A leucine on one of the target's strands stands out at this binding site, offering its backbone for hydrogen bonding and its side chain as a greasy surface to pack against. The target is a bacterial DUF192 domain-containing protein, and the binder is a 90-residue minibinder. All the structures and effects described here are predictions, computed and judged at the interface rather than measured.

Target sequence: MARTPEAWRRGLGLREEGLEALLYLFPEATDAPFSAEGYRFPVVVAFLDGTLRVLQVKRLSPGEVYAPGTAYRGVLEVREGLLSLAPGDQVVS

Starting binder: MRIEEVVEENVPRFREAVREVARTGEERETRRLSLDDSEIAIRFEPYRAENGEIVLVLRLKIPRDPEKRREQFRLLLLVAEALLEALAER

Predicted structure:
């Protein structure tokens, strides 16, 4: 469970501007849940492996907490509708 | 074609920022990288778990032009590879 101040839990849905994406990079593989608690709009998150390849894509509604059930090294978070992402994609291809 | 050079010029600063955050436990915003209309702001955040690991959060401004989005993501890959290396070395 994370103890980071709310400022560092400022996921995309806690922001008022929707033209940005957040990329989270983890020093080691993790299976921690991703939280959209307190979000003001839905987001799409892509769970990434160590080469930034998409393992799983999930749309999160405000308030949703989701565990992907697999280890990942990164998360790309974007407001719904701005990018088309699918498993197997290279995020930057 | 300067994307790789932009990233390489900033790698030493990224490594320094990761080590500083690991040493102090305080977040640090470091650099904005720009290529054309794309901008990446990089912030180093101490991970919130008891283990003190650093999670890097990159904020990307999504261009309205689809072709510029592709360039932004190409820049992102290069930056992310450098940052993952810096994370492993702290």
């Amino acid at each position: 469970m994370a103890r980071t101040p709310e400022a560092w839990r400022r996921g995309l849905g806690l922001r008022e501007e929707g033209l940005e994406a957040l990329l989270y990079l983890f020093p080691e593989a993790t299976d921690a849940p991703f939280s959209a608690e307190g979000y003001r709009f839905p987001v799409v998150v892509a769970f990434l492996d160590g080469t930034l390849r998409v393992l799983q894509v999930k749309r999160l509604s405000p308030g949703e907490v989701y565990a992907p059930g697999t280890a990942y090294r990164g998360v790309l978070e974007v407001r719904e509708g701005l990018l088309s992402l699918a498993p197997g994609d290279q995020v930057v291809s | 074609m300067r994307i790789e050079e932009v990233v390489e010029e900033n790698v030493p600063r990224f490594r320094e920022a990761v080590r500083e955050v690991a040493r102090t436990g305080e977040e640090r915003e470091t650099r904005r990288l720009s290529l054309d209309d794309s901008e990446i702001a990089i912030r180093f955040e101490p991970y919130r778990a008891e283990n003190g690991e650093i999670v890097l959060v990159l904020r990307l401004k999504i261009p309205r032009d689809p072709e510029k989005r592709r360039e932004q993501f190409r820049l992102l890959l290069l930056v992310a590879e450098a940052l993952l290396e810096a994370l492993a070395e702290r």

That leucine is the target's Leu25. The binder's third strand runs alongside it, with Leu56, Leu58, Leu60 and Ile62 making backbone hydrogen bonds to target Leu25, Leu23, Ala21 and Leu19, respectively. The binder's second helix covers the neighboring hydrophobic surface, from target Leu25 across to Val92. Each variant mutates the binder's running best, initially the starting sequence, and is compared with it.

The first variant combines p.Arg43Phe and p.Arg74Ala, and the predicted effect is neutral. Phe43, on the second strand, only grazes target Arg15, while helix position 74 brushes target Val92 with either side chain. Both positions seem peripheral, and neither mutation is kept.

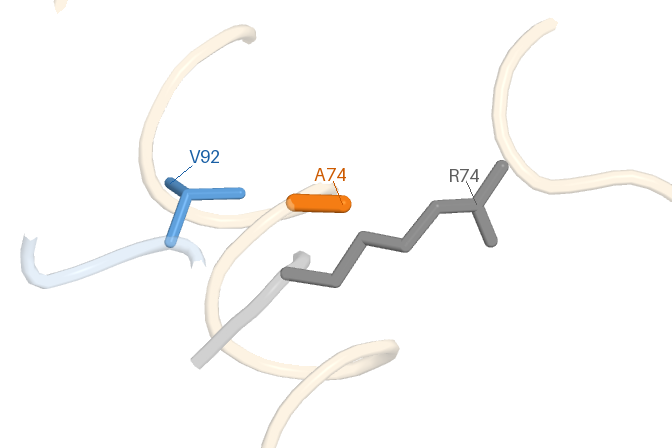
Binder p.Arg74Ala beside target Val92, with the old side chain in gray, the new one in orange and the target in blue. Dashes in these pictures mark polar contacts in a single prediction; the description keeps to bonds found in a majority of the models.

With p.Leu58Gly, the predicted effect is also neutral. Glycine preserves the backbone bond to target Leu23 but gives up the packing on target Leu25. The pose shifts and binder Phe44 comes against both leucines, which may compensate for the missing side chain. Leu58 stays.

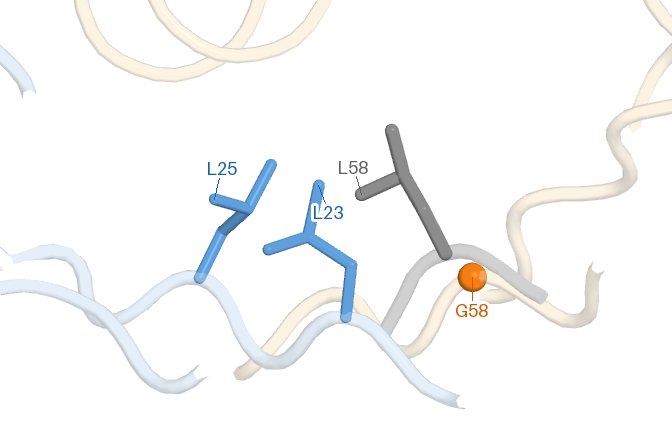
Binder p.Leu58Gly with target Leu23 and Leu25.

Pairing p.Glu45Lys with p.Leu84Met makes no appreciable predicted difference. On the second strand, Glu45 has no steady partner and lysine scarcely reaches target Leu12. On the helix, Met84 retains leucine's contact with target Leu25 and extends to target Arg73. The starting design remains the running best.

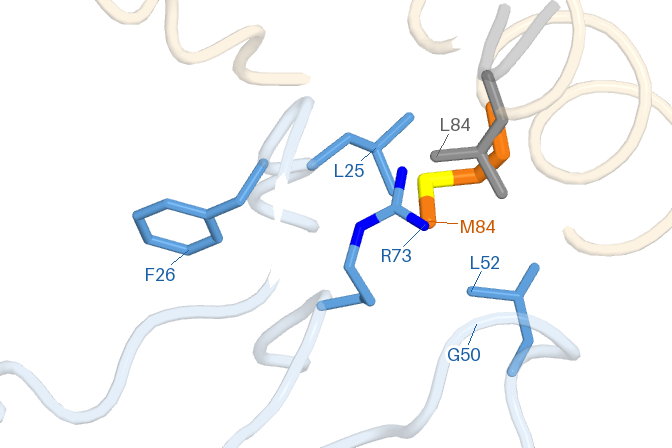
Binder p.Leu84Met among target Leu25, Leu52 and Arg73.

For p.Val55Tyr with p.Leu56Met, the predicted effect is negative. Position 55 still packs on target Phe26, and position 56 still bonds to the backbone of target Leu25. These unchanged contacts do not explain the setback, and both mutations are dropped.

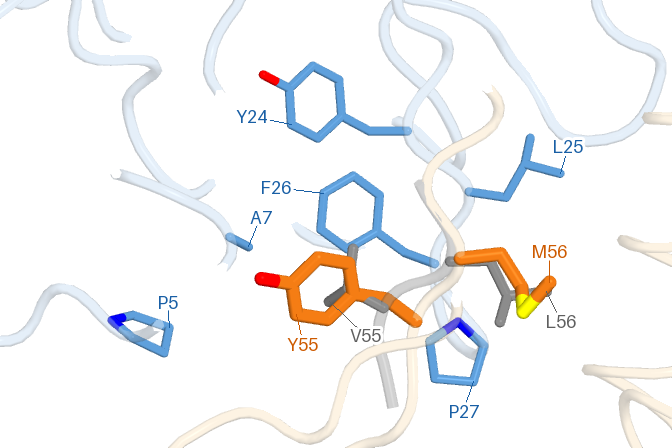
Binder p.Val55Tyr and p.Leu56Met near target Tyr24, Leu25, Phe26 and Pro27.

The mutation p.Ile54Phe has a positive predicted effect. Isoleucine at this third-strand position lightly touches target Leu25 and Pro27, and phenylalanine merely skims Pro27. The pose shifts, however: binder Glu45 forms a salt bridge with target Arg15, and binder Tyr47 and Arg48 settle on target Tyr24 and Trp8, although the helix loses some packing. The benefit is probably indirect, arising from how the binder sits. This variant becomes the running best.

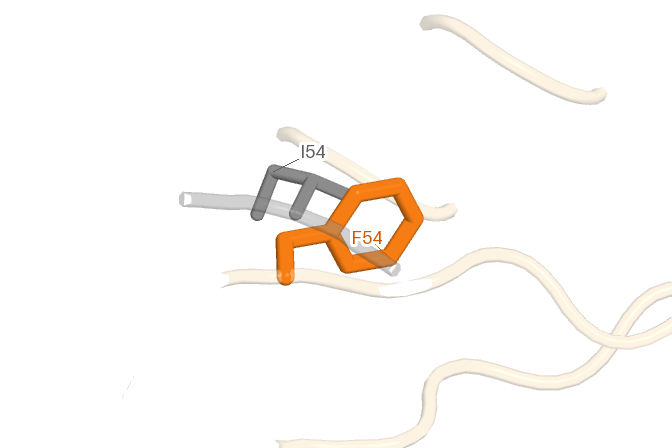
Binder p.Ile54Phe, with no target residue near enough to draw.

On this new background, p.Glu45Lys alone gives a negative predicted effect. Glu45 now has a salt bridge to lose, and lysine, positive like target Arg15, finds no steady contact. The pose moves again, undoing the packing of binder Tyr47 and Arg48. A substitution tolerated in one setting can evidently be costly in another, and Glu45 is retained.

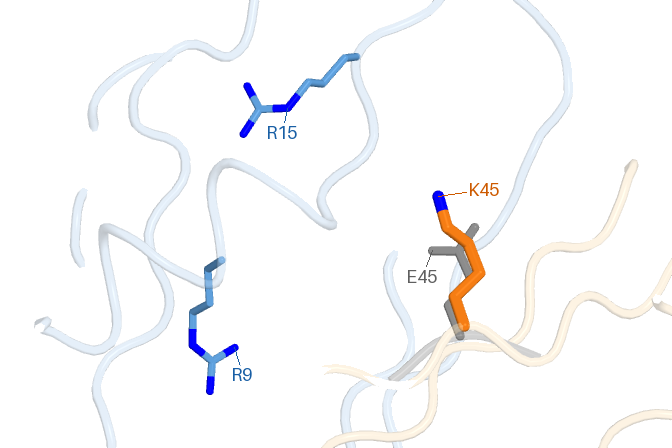
Binder p.Glu45Lys near target Arg9 and Arg15.

Next come p.Ile62Leu and p.Leu77Phe, whose joint predicted effect is positive. In the loop after the third strand, Leu62 keeps isoleucine's contacts with target Leu19, Glu20 and Ala21, while binder Arg69 takes over the packing on target Leu82. On the helix, Leu77 hardly reaches the target, whereas Phe77 nestles among target Leu23, Leu48, Leu52, Leu76, Val91 and Val92. Filling this hydrophobic pocket with a ring is a plausible reason for the gain, though the two mutations are not separated here. Both join Phe54 in the running best.

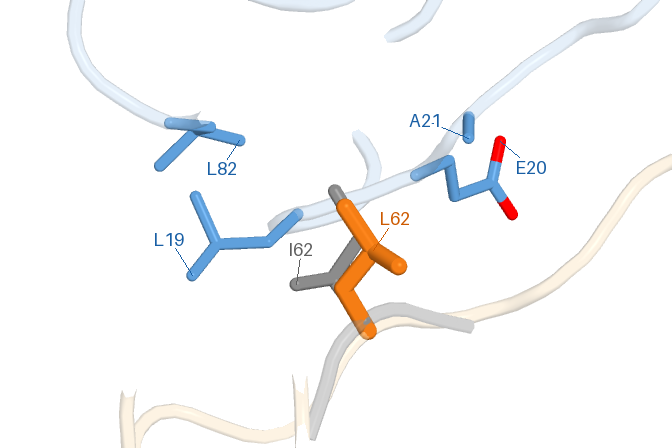
Binder p.Ile62Leu beside target Leu19, Glu20, Ala21 and Leu82.

Combining p.Leu56Val and p.Glu81Leu yields a negative predicted effect. The shorter Val56 holds the backbone bond to target Leu25 but no longer packs against it. Helix residue Leu81 gains contact with target Thr51 and Leu52, where glutamate had little. That extra surface may not repay the loss on the strand, and the pair is discarded.

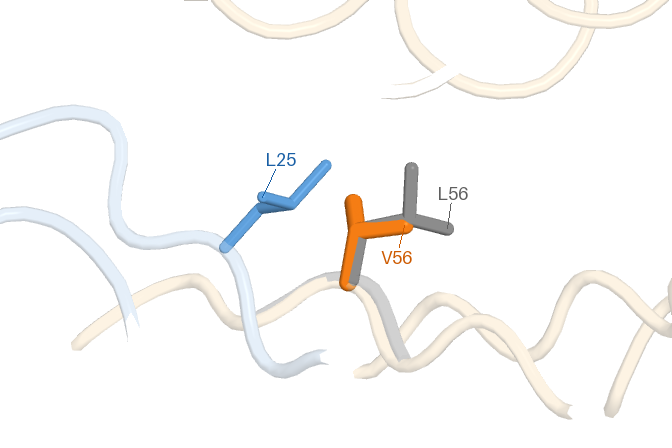
Binder p.Leu56Val next to target Leu25.

The predicted effect of p.Glu45Leu is negative. In the current running best, Glu45 has no steady target contact, so a broken salt bridge cannot simply be blamed. Leucine packs on target Arg10, while binder Phe73 loses target Val78. An acid may suit this arginine-rich neighborhood better, but the contacts leave the cause unsettled.

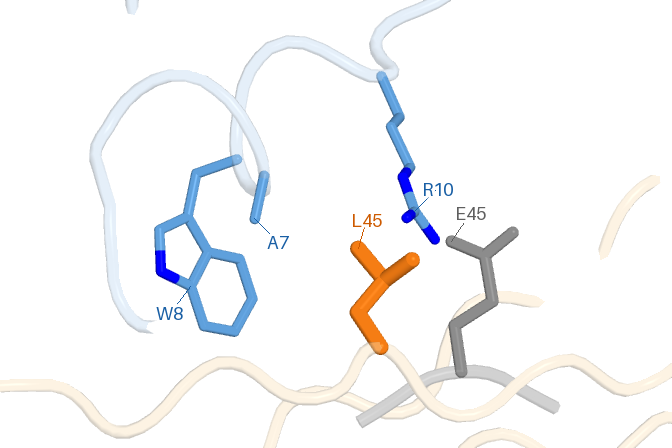
Binder p.Glu45Leu near target Ala7, Trp8 and Arg10, with the old binder laid onto the new pose.

For p.Arg59Asn, the predicted effect is strongly negative. Arg59, on the third strand, packs on target Glu20 and Leu22 and forms a salt bridge with Glu20, despite lying near the like charge of target Arg15. Short, uncharged asparagine keeps only the Leu22 contact. Arginine's reach and charge appear to be worth far more than any repulsion they bring, so it stays.

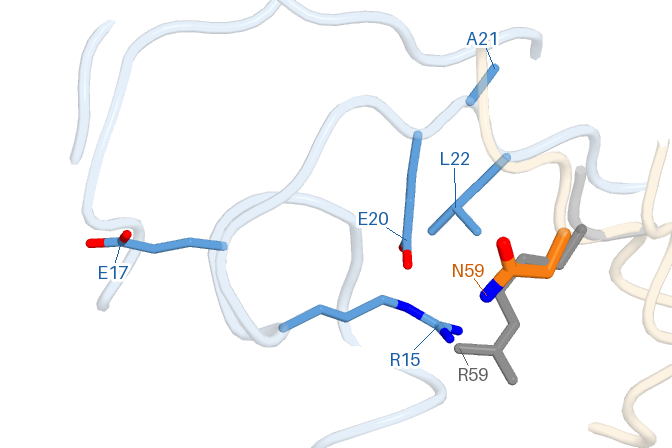
Binder p.Arg59Asn among target Arg15, Glu20 and Leu22.

Together, p.Glu45Asp and p.Leu56Phe have a negative predicted effect. Asp45 keeps the charge but only brushes target Trp8. Phe56 preserves the backbone bond yet loses leucine's packing on target Leu25, and binder Leu58 and Phe77 both lose target Leu23. The ring may fit poorly between the chains, though aspartate could share the blame. Neither is adopted.

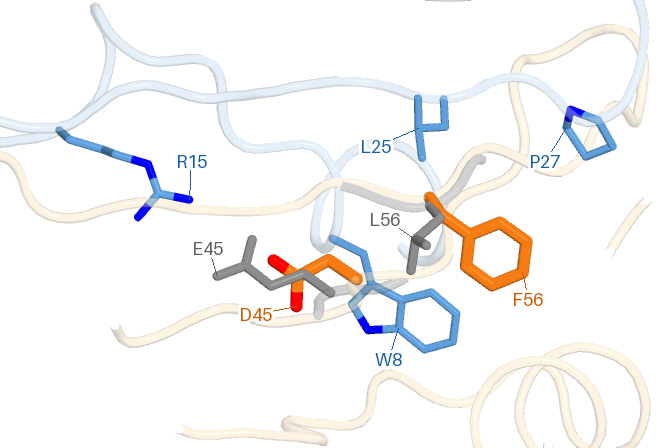
Binder p.Leu56Phe and p.Glu45Asp with target Trp8, Arg15, Leu25 and Pro27.

A variant carrying p.Leu60Ile and p.Phe77Leu also comes out negative in the prediction. Position 60 keeps its backbone bond to target Ala21, but Leu77 holds only target Val91 from the pocket that phenylalanine fills. Binder Phe73 also loses target Ala21 and Val78. This supports a need for bulk at position 77, although Ile60 may contribute to the loss.

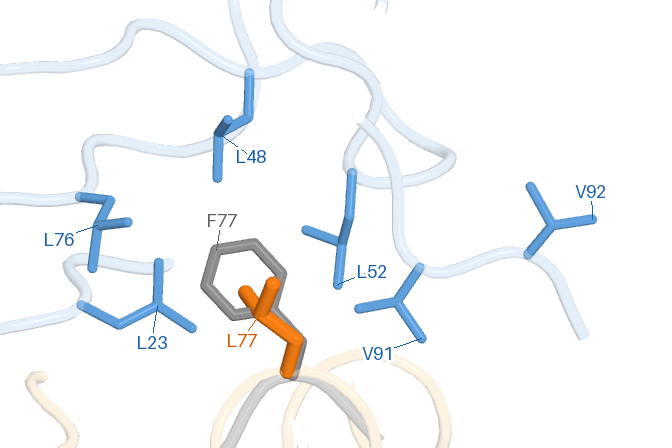
Binder p.Phe77Leu amid target Leu23, Leu48, Leu52, Leu76, Val91 and Val92.

With p.Phe77Gln and p.Glu81Val, the predicted effect is negative. Gln77 trades the pocket contacts for a hydrogen bond to target Gln90, and Val81 packs on target Leu52, which glutamate only grazes. A polar bond is probably a poor substitute for covering so much hydrophobic surface. The running best is unchanged.

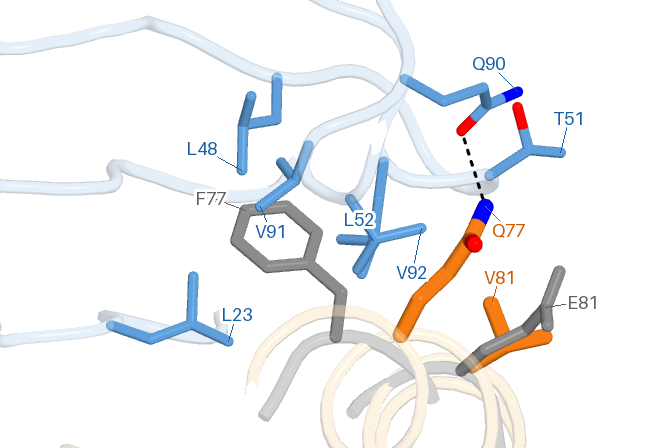
Binder p.Phe77Gln and p.Glu81Val near target Leu52, Gln90, Val91 and Val92.

Introducing p.Leu62Trp produces a negative predicted effect. Tryptophan keeps leucine's contacts and adds target Leu82 and Leu83. Meanwhile, binder Arg69 loses target Leu82, and binder Phe73 exchanges target Ala21 and Val78 for Val91. The large ring seems to gain its contacts at its neighbors' expense, and Leu62 stays.

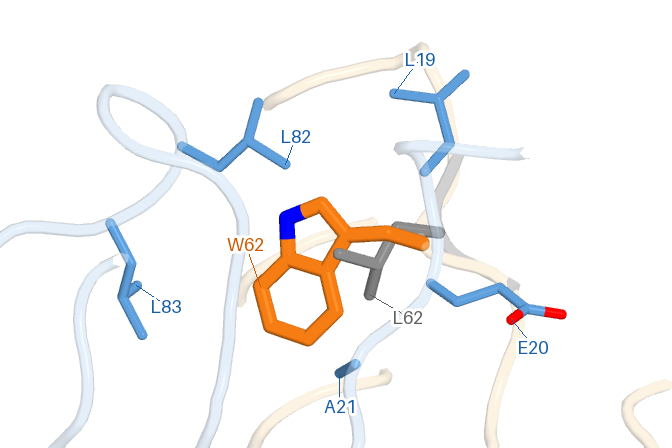
Binder p.Leu62Trp against target Leu19, Glu20, Ala21, Leu82 and Leu83.

The pair p.Leu58Arg and p.Leu62Ile has a strongly negative predicted effect. Arg58 keeps its backbone bond but stops packing on target Leu23 and Leu25. Ile62 lets go of target Leu19 and bonds to Glu20 instead. Since earlier designs accommodate Ile62, and even Gly58, the likeliest problem is a charge placed among hydrophobic side chains, though this variant does not isolate it.

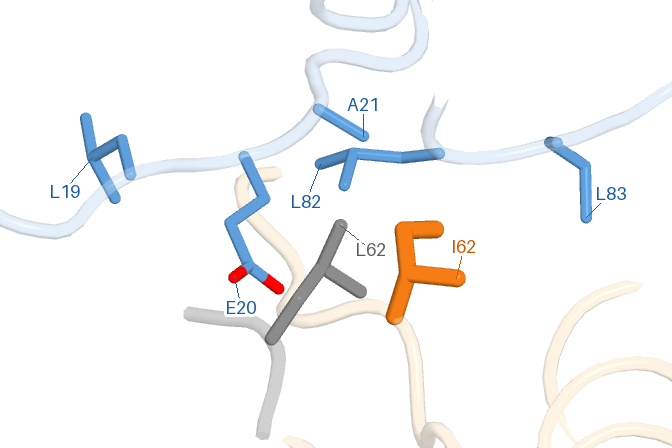
Binder p.Leu62Ile near target Leu19, Glu20 and Ala21.

For p.Glu50Trp, the predicted effect is neutral. Glutamate in this binder loop has no steady target contact, while tryptophan rests on target Pro33, and binder Tyr47 and Arg48 regain target Tyr24 and Trp8. More contact at the rim does not necessarily help, and the mutation is not carried forward.

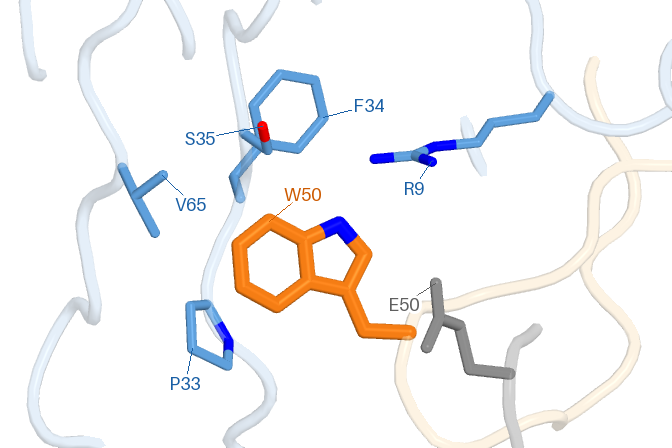
Binder p.Glu50Trp near target Arg9, Pro33 and Phe34.

The reversion p.Phe54Ile gives a negative predicted effect. Either side chain barely reaches target Pro27, so the contacts offer no explanation. The result does confirm, within these predictions, that Phe54 still helps alongside Leu62 and Phe77, perhaps by shaping the binder itself.

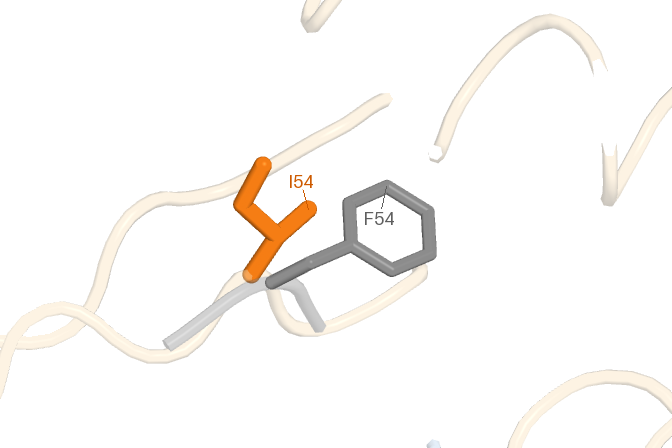
Binder p.Phe54Ile, with no target residue close enough to show.

With p.Glu50Ser, the prediction is essentially unchanged. Neither glutamate nor serine holds a steady contact with the target. Acidic, aromatic and small polar residues thus fare alike here, as might be expected of an exposed loop. Glu50 remains.

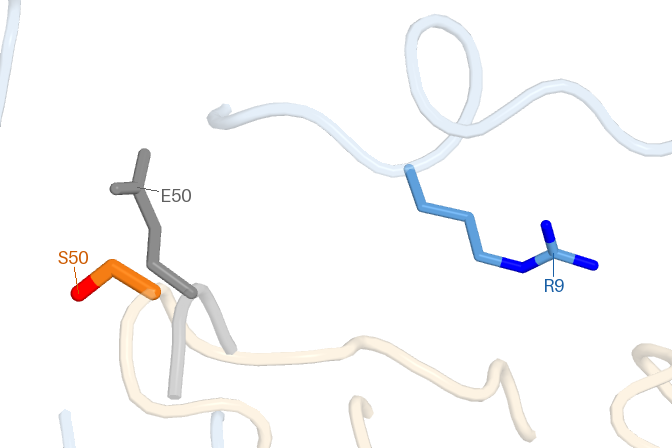
Binder p.Glu50Ser near target Arg9.

The predicted effect of p.Arg59Lys is negative. Lysine keeps the salt bridge to target Glu20 and the packing on Glu20 and Leu22, so the contacts at this position do not account for the difference. The loss is smaller than with asparagine, suggesting that charge and length supply part of the benefit and arginine's broad guanidinium group the rest.

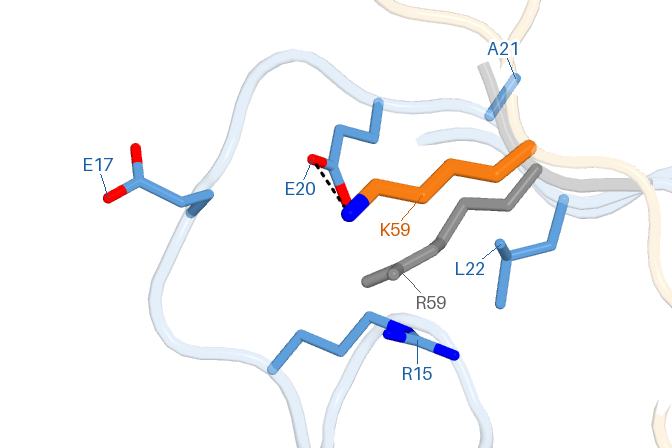
Binder p.Arg59Lys among target Arg15, Glu20 and Leu22.

The best design overall carries p.Ile54Phe, p.Ile62Leu and p.Leu77Phe. It is predicted to be far better than the starting binder, with a confidently modelled interface.

Final binder: MRIEEVVEENVPRFREAVREVARTGEERETRRLSLDDSEIAIRFEPYRAENGEFVLVLRLKLPRDPEKRREQFRLLFLVAEALLEALAER

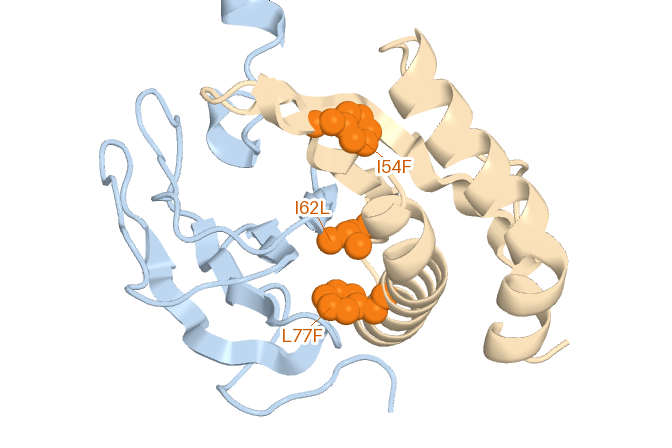
The final complex, with the target in pale blue, the binder in pale orange and the side chains that differ from the start as orange spheres.

Against this target, the predictions favor a binder that pairs its backbone with the target stretch from Leu19 to Leu25 and lays a hydrophobic helix over the adjoining surface. Along the binder's strand and the following loop, they favor leucine at 56 and 58 against target Leu25 and Leu23, arginine at 59 for target Glu20, and a medium-sized aliphatic residue at 62. On the helix, they favor phenylalanine at 77 in the pocket around target Leu48, Leu52 and Val91, with binder Phe73, Ala80, Leu84 and Leu87 packing to either side. Phenylalanine at 54 and glutamate at 45 are preferred despite having little direct contact, while position 50 is permissive.

The predictions disfavor replacing Arg59, even with lysine, and crowding position 62 with tryptophan. With less certainty, because the mutations come in pairs, they also disfavor a charge at 58, a smaller or polar residue at 77, and departures from leucine at 56. Added contacts at the rim bring no dependable predicted gain, especially when the packing at the center suffers.